Student: How does a small helical binder grip a surface that mixes greasy and aromatic side chains with acidic groups and exposed backbone? The target is a VOC domain-containing protein.

Target sequence: MRVPDSPIPRFHLAVPVDDLAAARHFYGEVLGLARGRSADTWVDWNLRGHQFVTHLVPDRPRAVHNPVDGHHVPVPHFGLILTIPEFHELADRLRAAGTEFVIEPYVRFAGQPGEQWTMFLLDPAGNALEFKAFADDGQVFAG

Starting minibinder: GFTYEDAKELSKEIWRAISDPNISKDELEKMIEYAFEQLEKYGLSSKSLIEYLEYVYDKYVAR

Predicted structure:
């Protein structure tokens, strides 16, 4: 898919992973990202026009979230703001793939400004991802 | 009555139900219809919940 020119600068993010093959399956097959260049220790991904890189760090301890902190959002986390249909198509793919959810899809601020779907999940290396979808796209920066 | 918190919890139940191998399309349809009826009856406006119910209906009930 050709990415159109955007007035917003492209975002660049690199994260550590401990198994490039597992990361390739997750980002390429489960999330459906197009793969870019790669080397023995990293893979580039097209994250909806943003550059995303998985770097091999073989001895990285997995981050785990304490169940006592289950009400806390994992930090750092990254992801995309999607349309509502895109959000649910992704949530269904993630569920079908057996993804470990930190927070299963749910609506925050129902009936209020900033009403949104959100879900938090882990990649195979324990990196936290959040995907969101706002009821009103004009509310992305609302309080 | 039925509140936004109730609607949120019902949407979570629906999300889990669509992965349940024992759930029937008739059961899922009834959950969706109940949710639409409660939202309308109590005047609850939520594009997020309405679009989700439409999505589930279109994908898992109507097919």

Tutor: It has to cover the nonpolar patches while giving any polar groups it buries a partner. All structures and effects here come from prediction, so real binding may differ. Each mutant is compared with the template, the best design so far. The binder has 63 residues, so every higher number belongs to the target.

Student: What do Y4F and K12I do together in helix 1?

Tutor: They bring a large predicted loss. Y4 rests against the target's A110 and G111, and K12 against Y106, but the mutant has no reliable pose. Both edits remove polar groups, and either could be responsible.

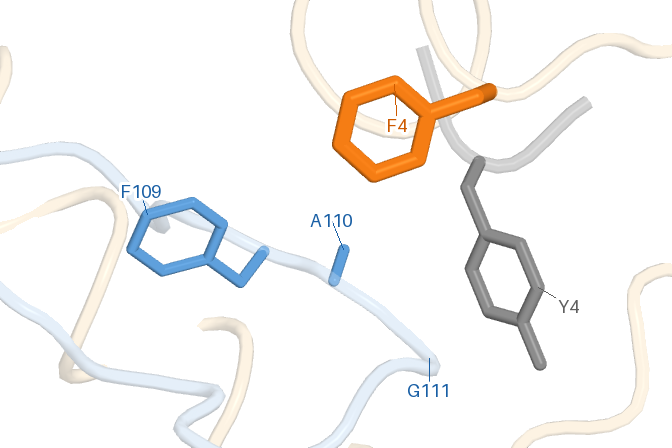
Y4F overlaid on the template's pose near target F109, A110 and G111, with the old side chain gray, the new one orange and target residues blue. The close-ups each come from a single predicted structure, whose polar contacts are dashed; the discussion ignores those that don't recur across predictions.

Student: What about S48D in helix 3?

Tutor: Computed binding goes down sharply. S48 hydrogen-bonds through its backbone to E115 and W117, and through its side chain to E115. The mutant cannot be placed with confidence, plausibly because aspartate brings a negative charge beside that glutamate.

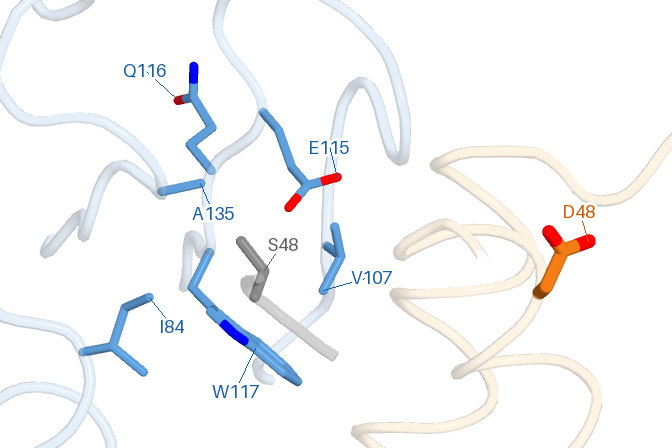
S48D overlaid on the template's pose near target I84, E115 and W117.

Student: And Y4A?

Tutor: That is a predicted gain, and it becomes the template. Where tyrosine lay on A110 and G111, alanine lies on F109 and A110. A small side chain may let helix 1 settle more comfortably against this loop, although binder Y55 loses a hydrogen bond to the H88 backbone.

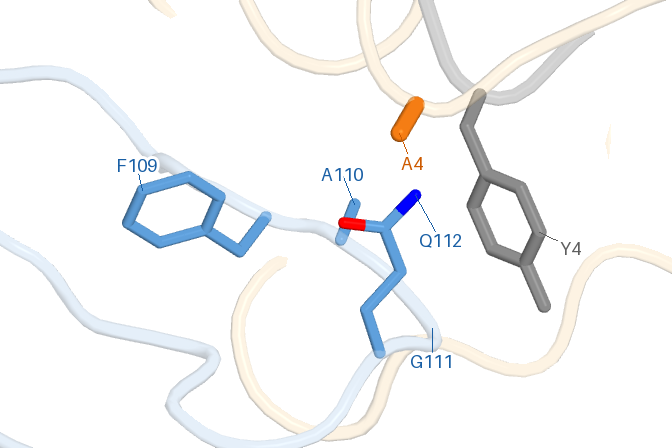
Y4A beside target F109, A110 and G111.

Student: How does Y55I fare in helix 3?

Tutor: Predicted affinity is much lower, with no trustworthy pose. Y55 lies against H88 and D92 on a target helix and hydrogen-bonds to D92. Isoleucine has neither the flat ring nor a hydrogen-bond donor in its side chain, which may explain the loss.

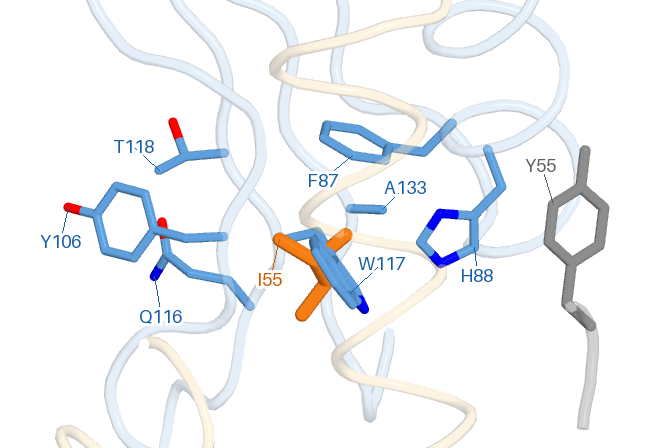
Y55I overlaid on the template's pose near target F87, H88 and W117.

Student: Suppose we combine A4L and E51D?

Tutor: The pair is computed to be strongly unfavorable. A4 sits against F109 and A110, while E51 in helix 3 only grazes I84; the mutant's placement is uncertain. Leucine might fit the loop poorly, but the shorter acid could also be responsible.

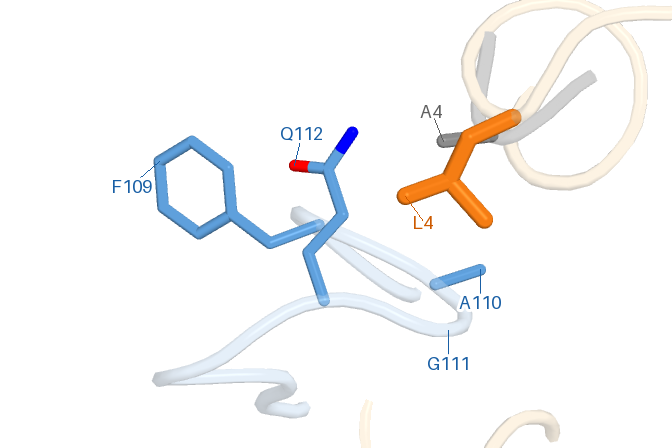
A4L overlaid on the template's pose near target F109 and A110.

Student: What happens with W15V and I18V in helix 1?

Tutor: Computed binding is about level, so the template stays. W15 spreads over A91, R95, F101, E104 and P105, whereas V15 reaches just P105 and W117. Position 18 goes from brushing D92 and R95 to brushing only D92. Elsewhere, binder Y55 and Y60 lose hydrogen bonds, while S19 gains one to R95 and L49 meets V107. That rearrangement may offset the missing ring.

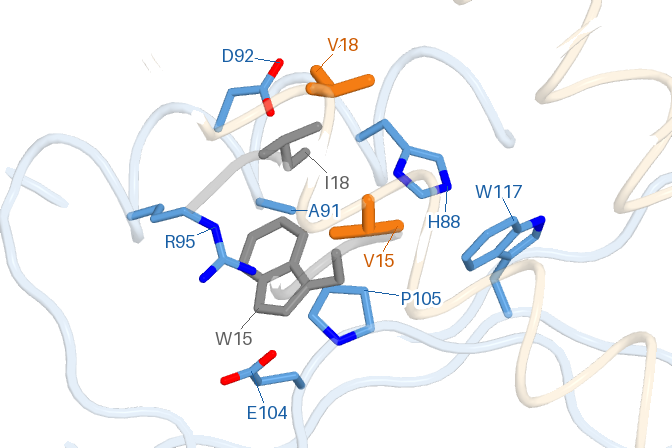
W15V and I18V near target D92, R95, P105 and W117.

Student: And W15V paired with K8E?

Tutor: This gives a large predicted loss and no dependable pose. In the template, K8 of helix 1 leans on Y106 and W15 covers its broad patch. Since valine was tolerated alongside I18V, its effect seems to depend on the accompanying edit.

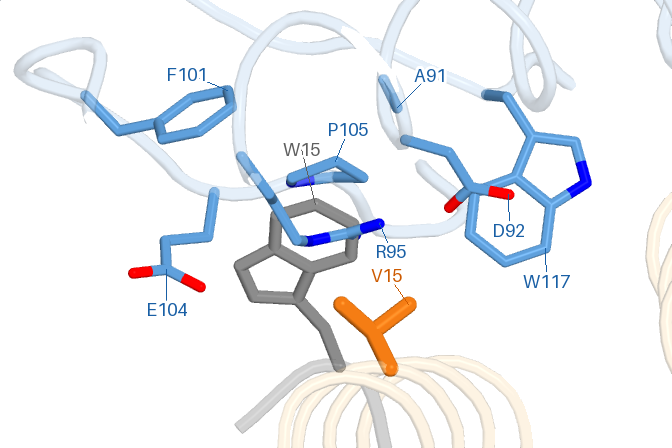
W15V near target R95, F101 and P105.

Student: What does S48G do?

Tutor: Predicted affinity is higher, and the edit is carried forward. Glycine gives up serine's side-chain bond to E115 but keeps the backbone bonds to E115 and W117. Binder L49 replaces K47 as a backbone donor to E115, and Y55 regains its bond to the H88 backbone. Removing the side chain may let the start of helix 3 seat more closely.

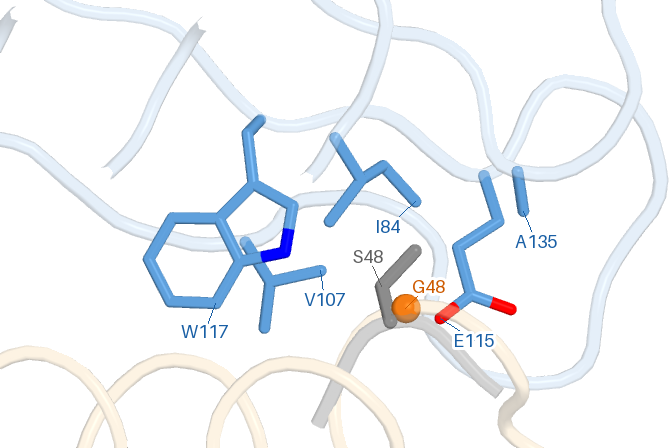
S48G beside target E115 and W117.

Student: How about K8W with W15Y?

Tutor: Computed binding drops steeply, and the pose becomes uncertain. The edits alter both the lysine on Y106 and the tryptophan between R95 and P105. Aromatic character alone evidently does not suffice, though the two effects cannot be separated.

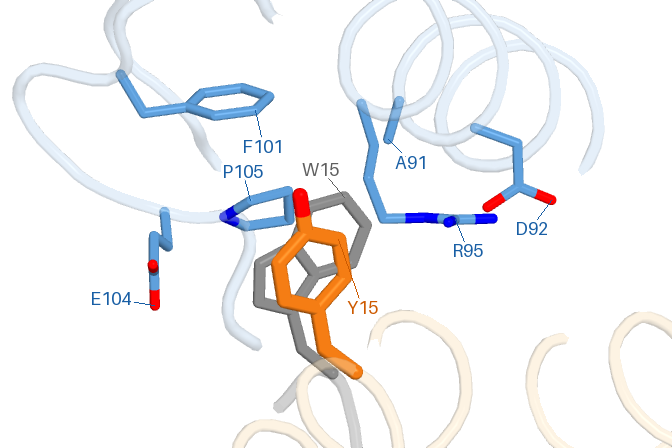
W15Y near target R95, F101 and P105.

Student: What comes of S19G and Y57E?

Tutor: Together they are computed to be favorable, and both enter the template. Position 19 in helix 1 only skims R95 before and after, and position 57 in helix 3 has no lasting target contact. W15 gains a backbone hydrogen bond to R95, while binder Y60 loses its bond to that arginine. These contacts do not show which edit helps.

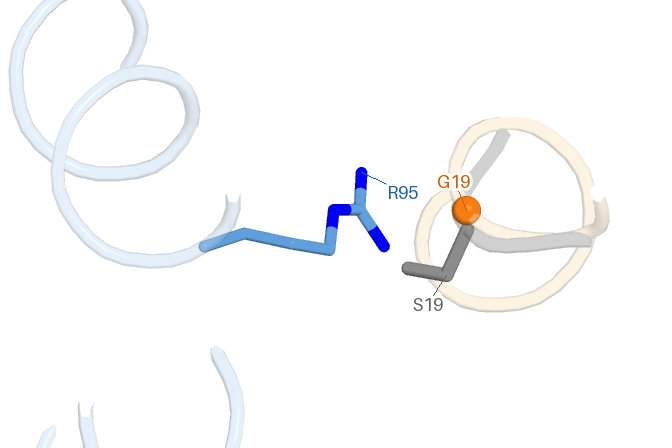
S19G beside target R95.

Student: And S46D, in the loop before helix 3?

Tutor: The predicted loss is large. Serine touches A110 and hydrogen-bonds to E115. Aspartate keeps the A110 contact but replaces the bond with a like charge near E115, and binder L44 slips off A110. As with S48D, repulsion is the likely cause.

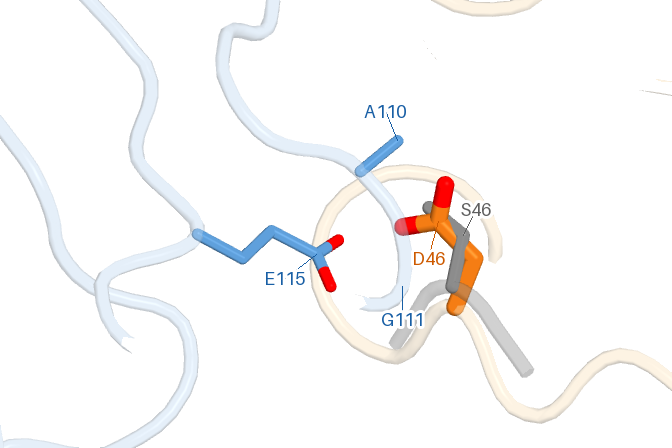
S46D near target A110, G111 and E115.

Student: Does V61I matter?

Tutor: Predicted affinity is essentially unchanged. Neither side chain makes steady contact with the target from this end of helix 3, so the template keeps valine.

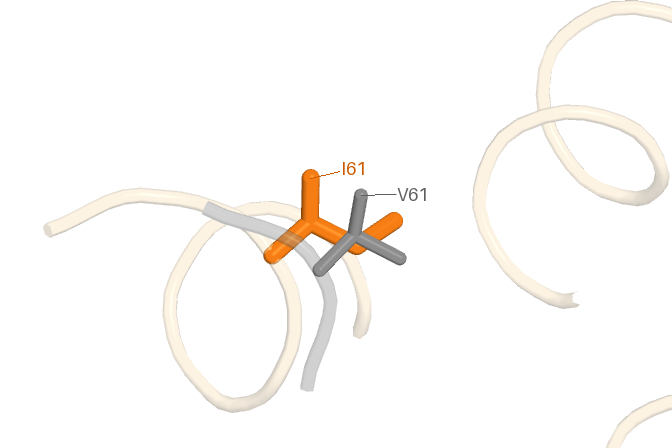
V61I, with no target residue close enough to draw.

Student: What about K8E with L10R?

Tutor: Computed binding holds steady, and neither edit is kept. Glutamate leans on Y106 as lysine did, position 10 in helix 1 stays out of contact, and binder Y60 adds packing on D92. The Y106 contact apparently does not require a positive charge.

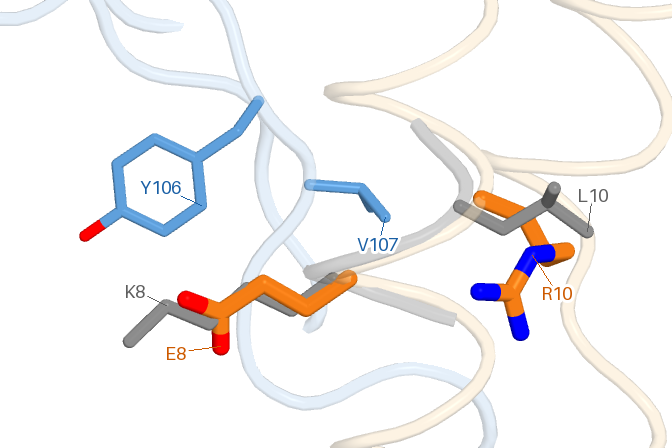
K8E and L10R near target Y106 and V107.

Student: And W15T alone?

Tutor: It is computed to be highly unfavorable, with no convincing pose. Tryptophan covers A91, R95, F101, E104 and P105, and its backbone bonds to R95. A small polar side chain probably leaves too much of that surface bare. Here the loss belongs to position 15 alone.

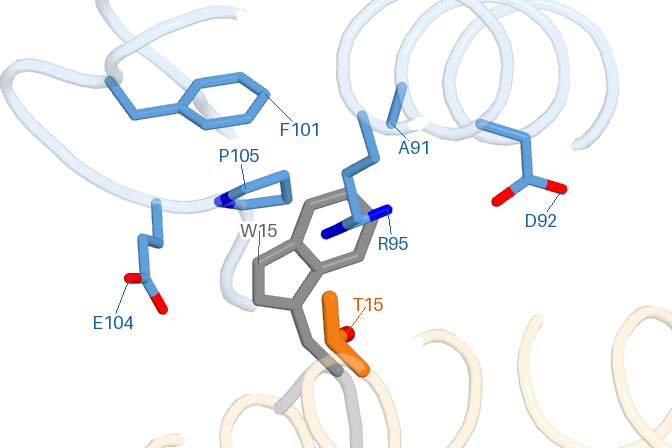
W15T near target A91, R95, F101 and P105.

Student: How do S45N and Y55W fare?

Tutor: There is no clear predicted gain or loss, so the template stands. Loop position 45 stays at the fringe of G111 and E115. W55 still lies on H88 and E89, but hydrogen-bonds to E89 instead of D92 and the H88 backbone. Binder K59 gains a salt bridge to E89, while K47 trades its A135 contacts for a backbone bond to E115. Unlike isoleucine, tryptophan offers a ring and a donor, which may be why it is tolerated.

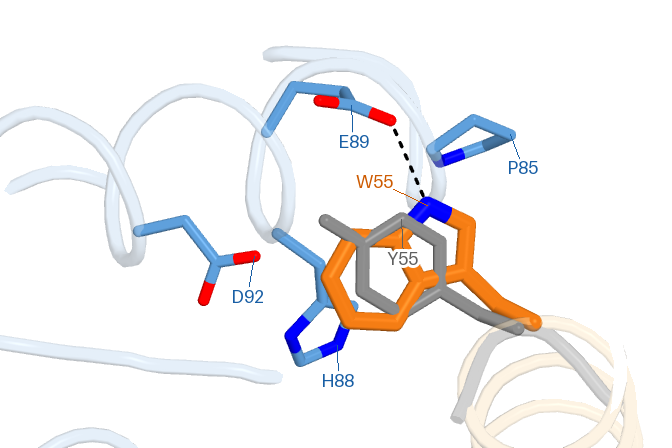
Y55W near target H88, E89 and D92.

Student: What if K8Y is combined with L44Y?

Tutor: Predicted affinity falls a long way. Y8 still touches Y106, and Y44 in the loop adds contact with G111 and a bond to the A110 backbone. However, binder A4 leaves F109 and A110, and S11 loses its packing on V107. The added bulk may push helix 1 away, outweighing the new contacts.

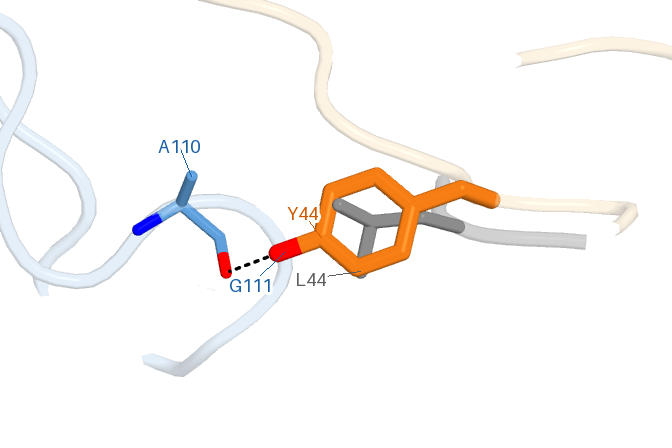
L44Y beside target A110 and G111.

Student: And G48S with E51S?

Tutor: The pair is computed to be roughly neutral and is not adopted. S48 touches I84, E115, W117 and A135 and adds side-chain hydrogen bonds, but the backbone bonds from position 48 to W117 and from L49 to E115 disappear. K47 leaves A135, and S51 has less contact with I84 than glutamate did. Glycine's advantage may therefore depend on its neighbors.

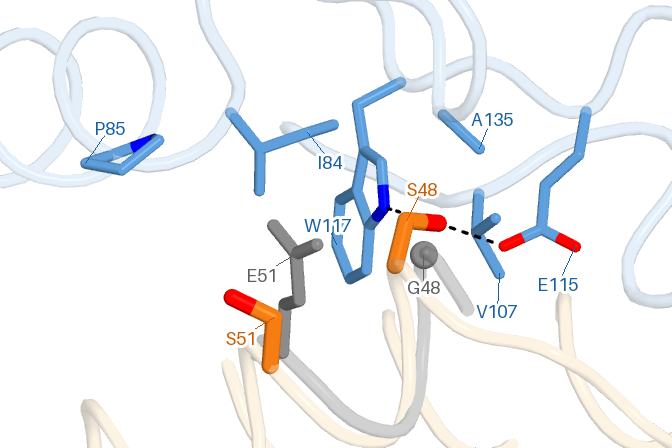
G48S and E51S near target I84, E115 and W117.

Student: What happens with K8E and W15T together?

Tutor: Computed binding goes down markedly. E8 moves from Y106 to R108 and bonds to the F109 backbone, while binder A4 loses F109. T15 retains only P105 from the tryptophan's patch, adding a bond to its backbone. Given the result for W15T alone, the missing ring is the likelier cause.

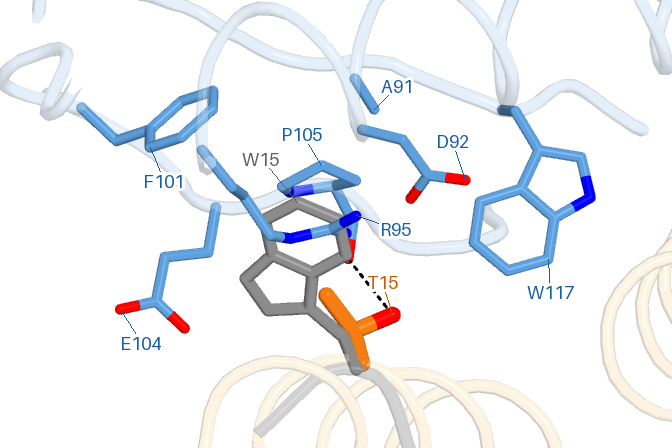
W15T near target R95, F101 and P105.

Student: Which design comes out best overall?

Tutor: The one carrying Y4A, S19G, S48G and Y57E. Its predicted affinity is far higher than the starting design's, and its interface is modelled with confidence.

Final sequence: GFTAEDAKELSKEIWRAIGDPNISKDELEKMIEYAFEQLEKYGLSSKGLIEYLEYVEDKYVAR

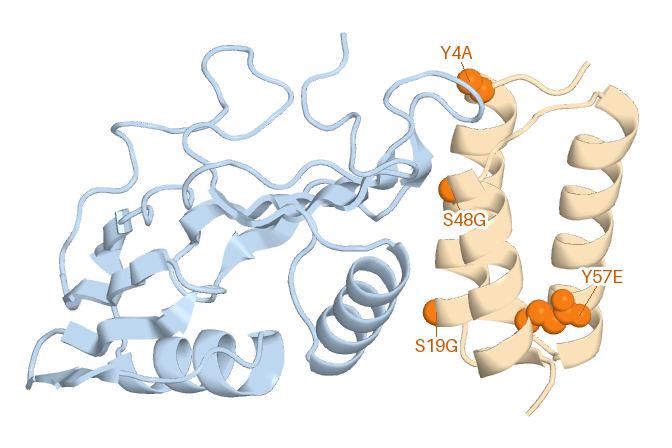
The final complex, with the target pale blue, the binder pale orange and side chains that differ from the start as orange spheres.

Student: So what does this target want from a binder?

Tutor: The predictions favor tryptophan at binder position 15, covering the patch around R95, F101 and P105; valine is tolerated there only alongside I18V. At 55 they favor an aromatic hydrogen-bond donor against the helix bearing H88, E89 and D92. Small residues suit the close approaches: alanine at 4 against F109 and A110, serine at 46 bonding to E115, and glycine at 48, where binder backbone meets E115 and W117.

Binder S11 on V107, K12 on Y106, Y52 on H88 and W117, and the salt bridges from R16 to E104 and K59 to D92 complete the modelled interface, though no mutant isolates their value.

The predictions argue against aspartate at 46 or 48 near E115, threonine at 15 and isoleucine at 55. Less certainly, because the edits come in pairs, they also disfavor extra bulk at 4, 8 and 44, along the target's Y106 to G111 stretch.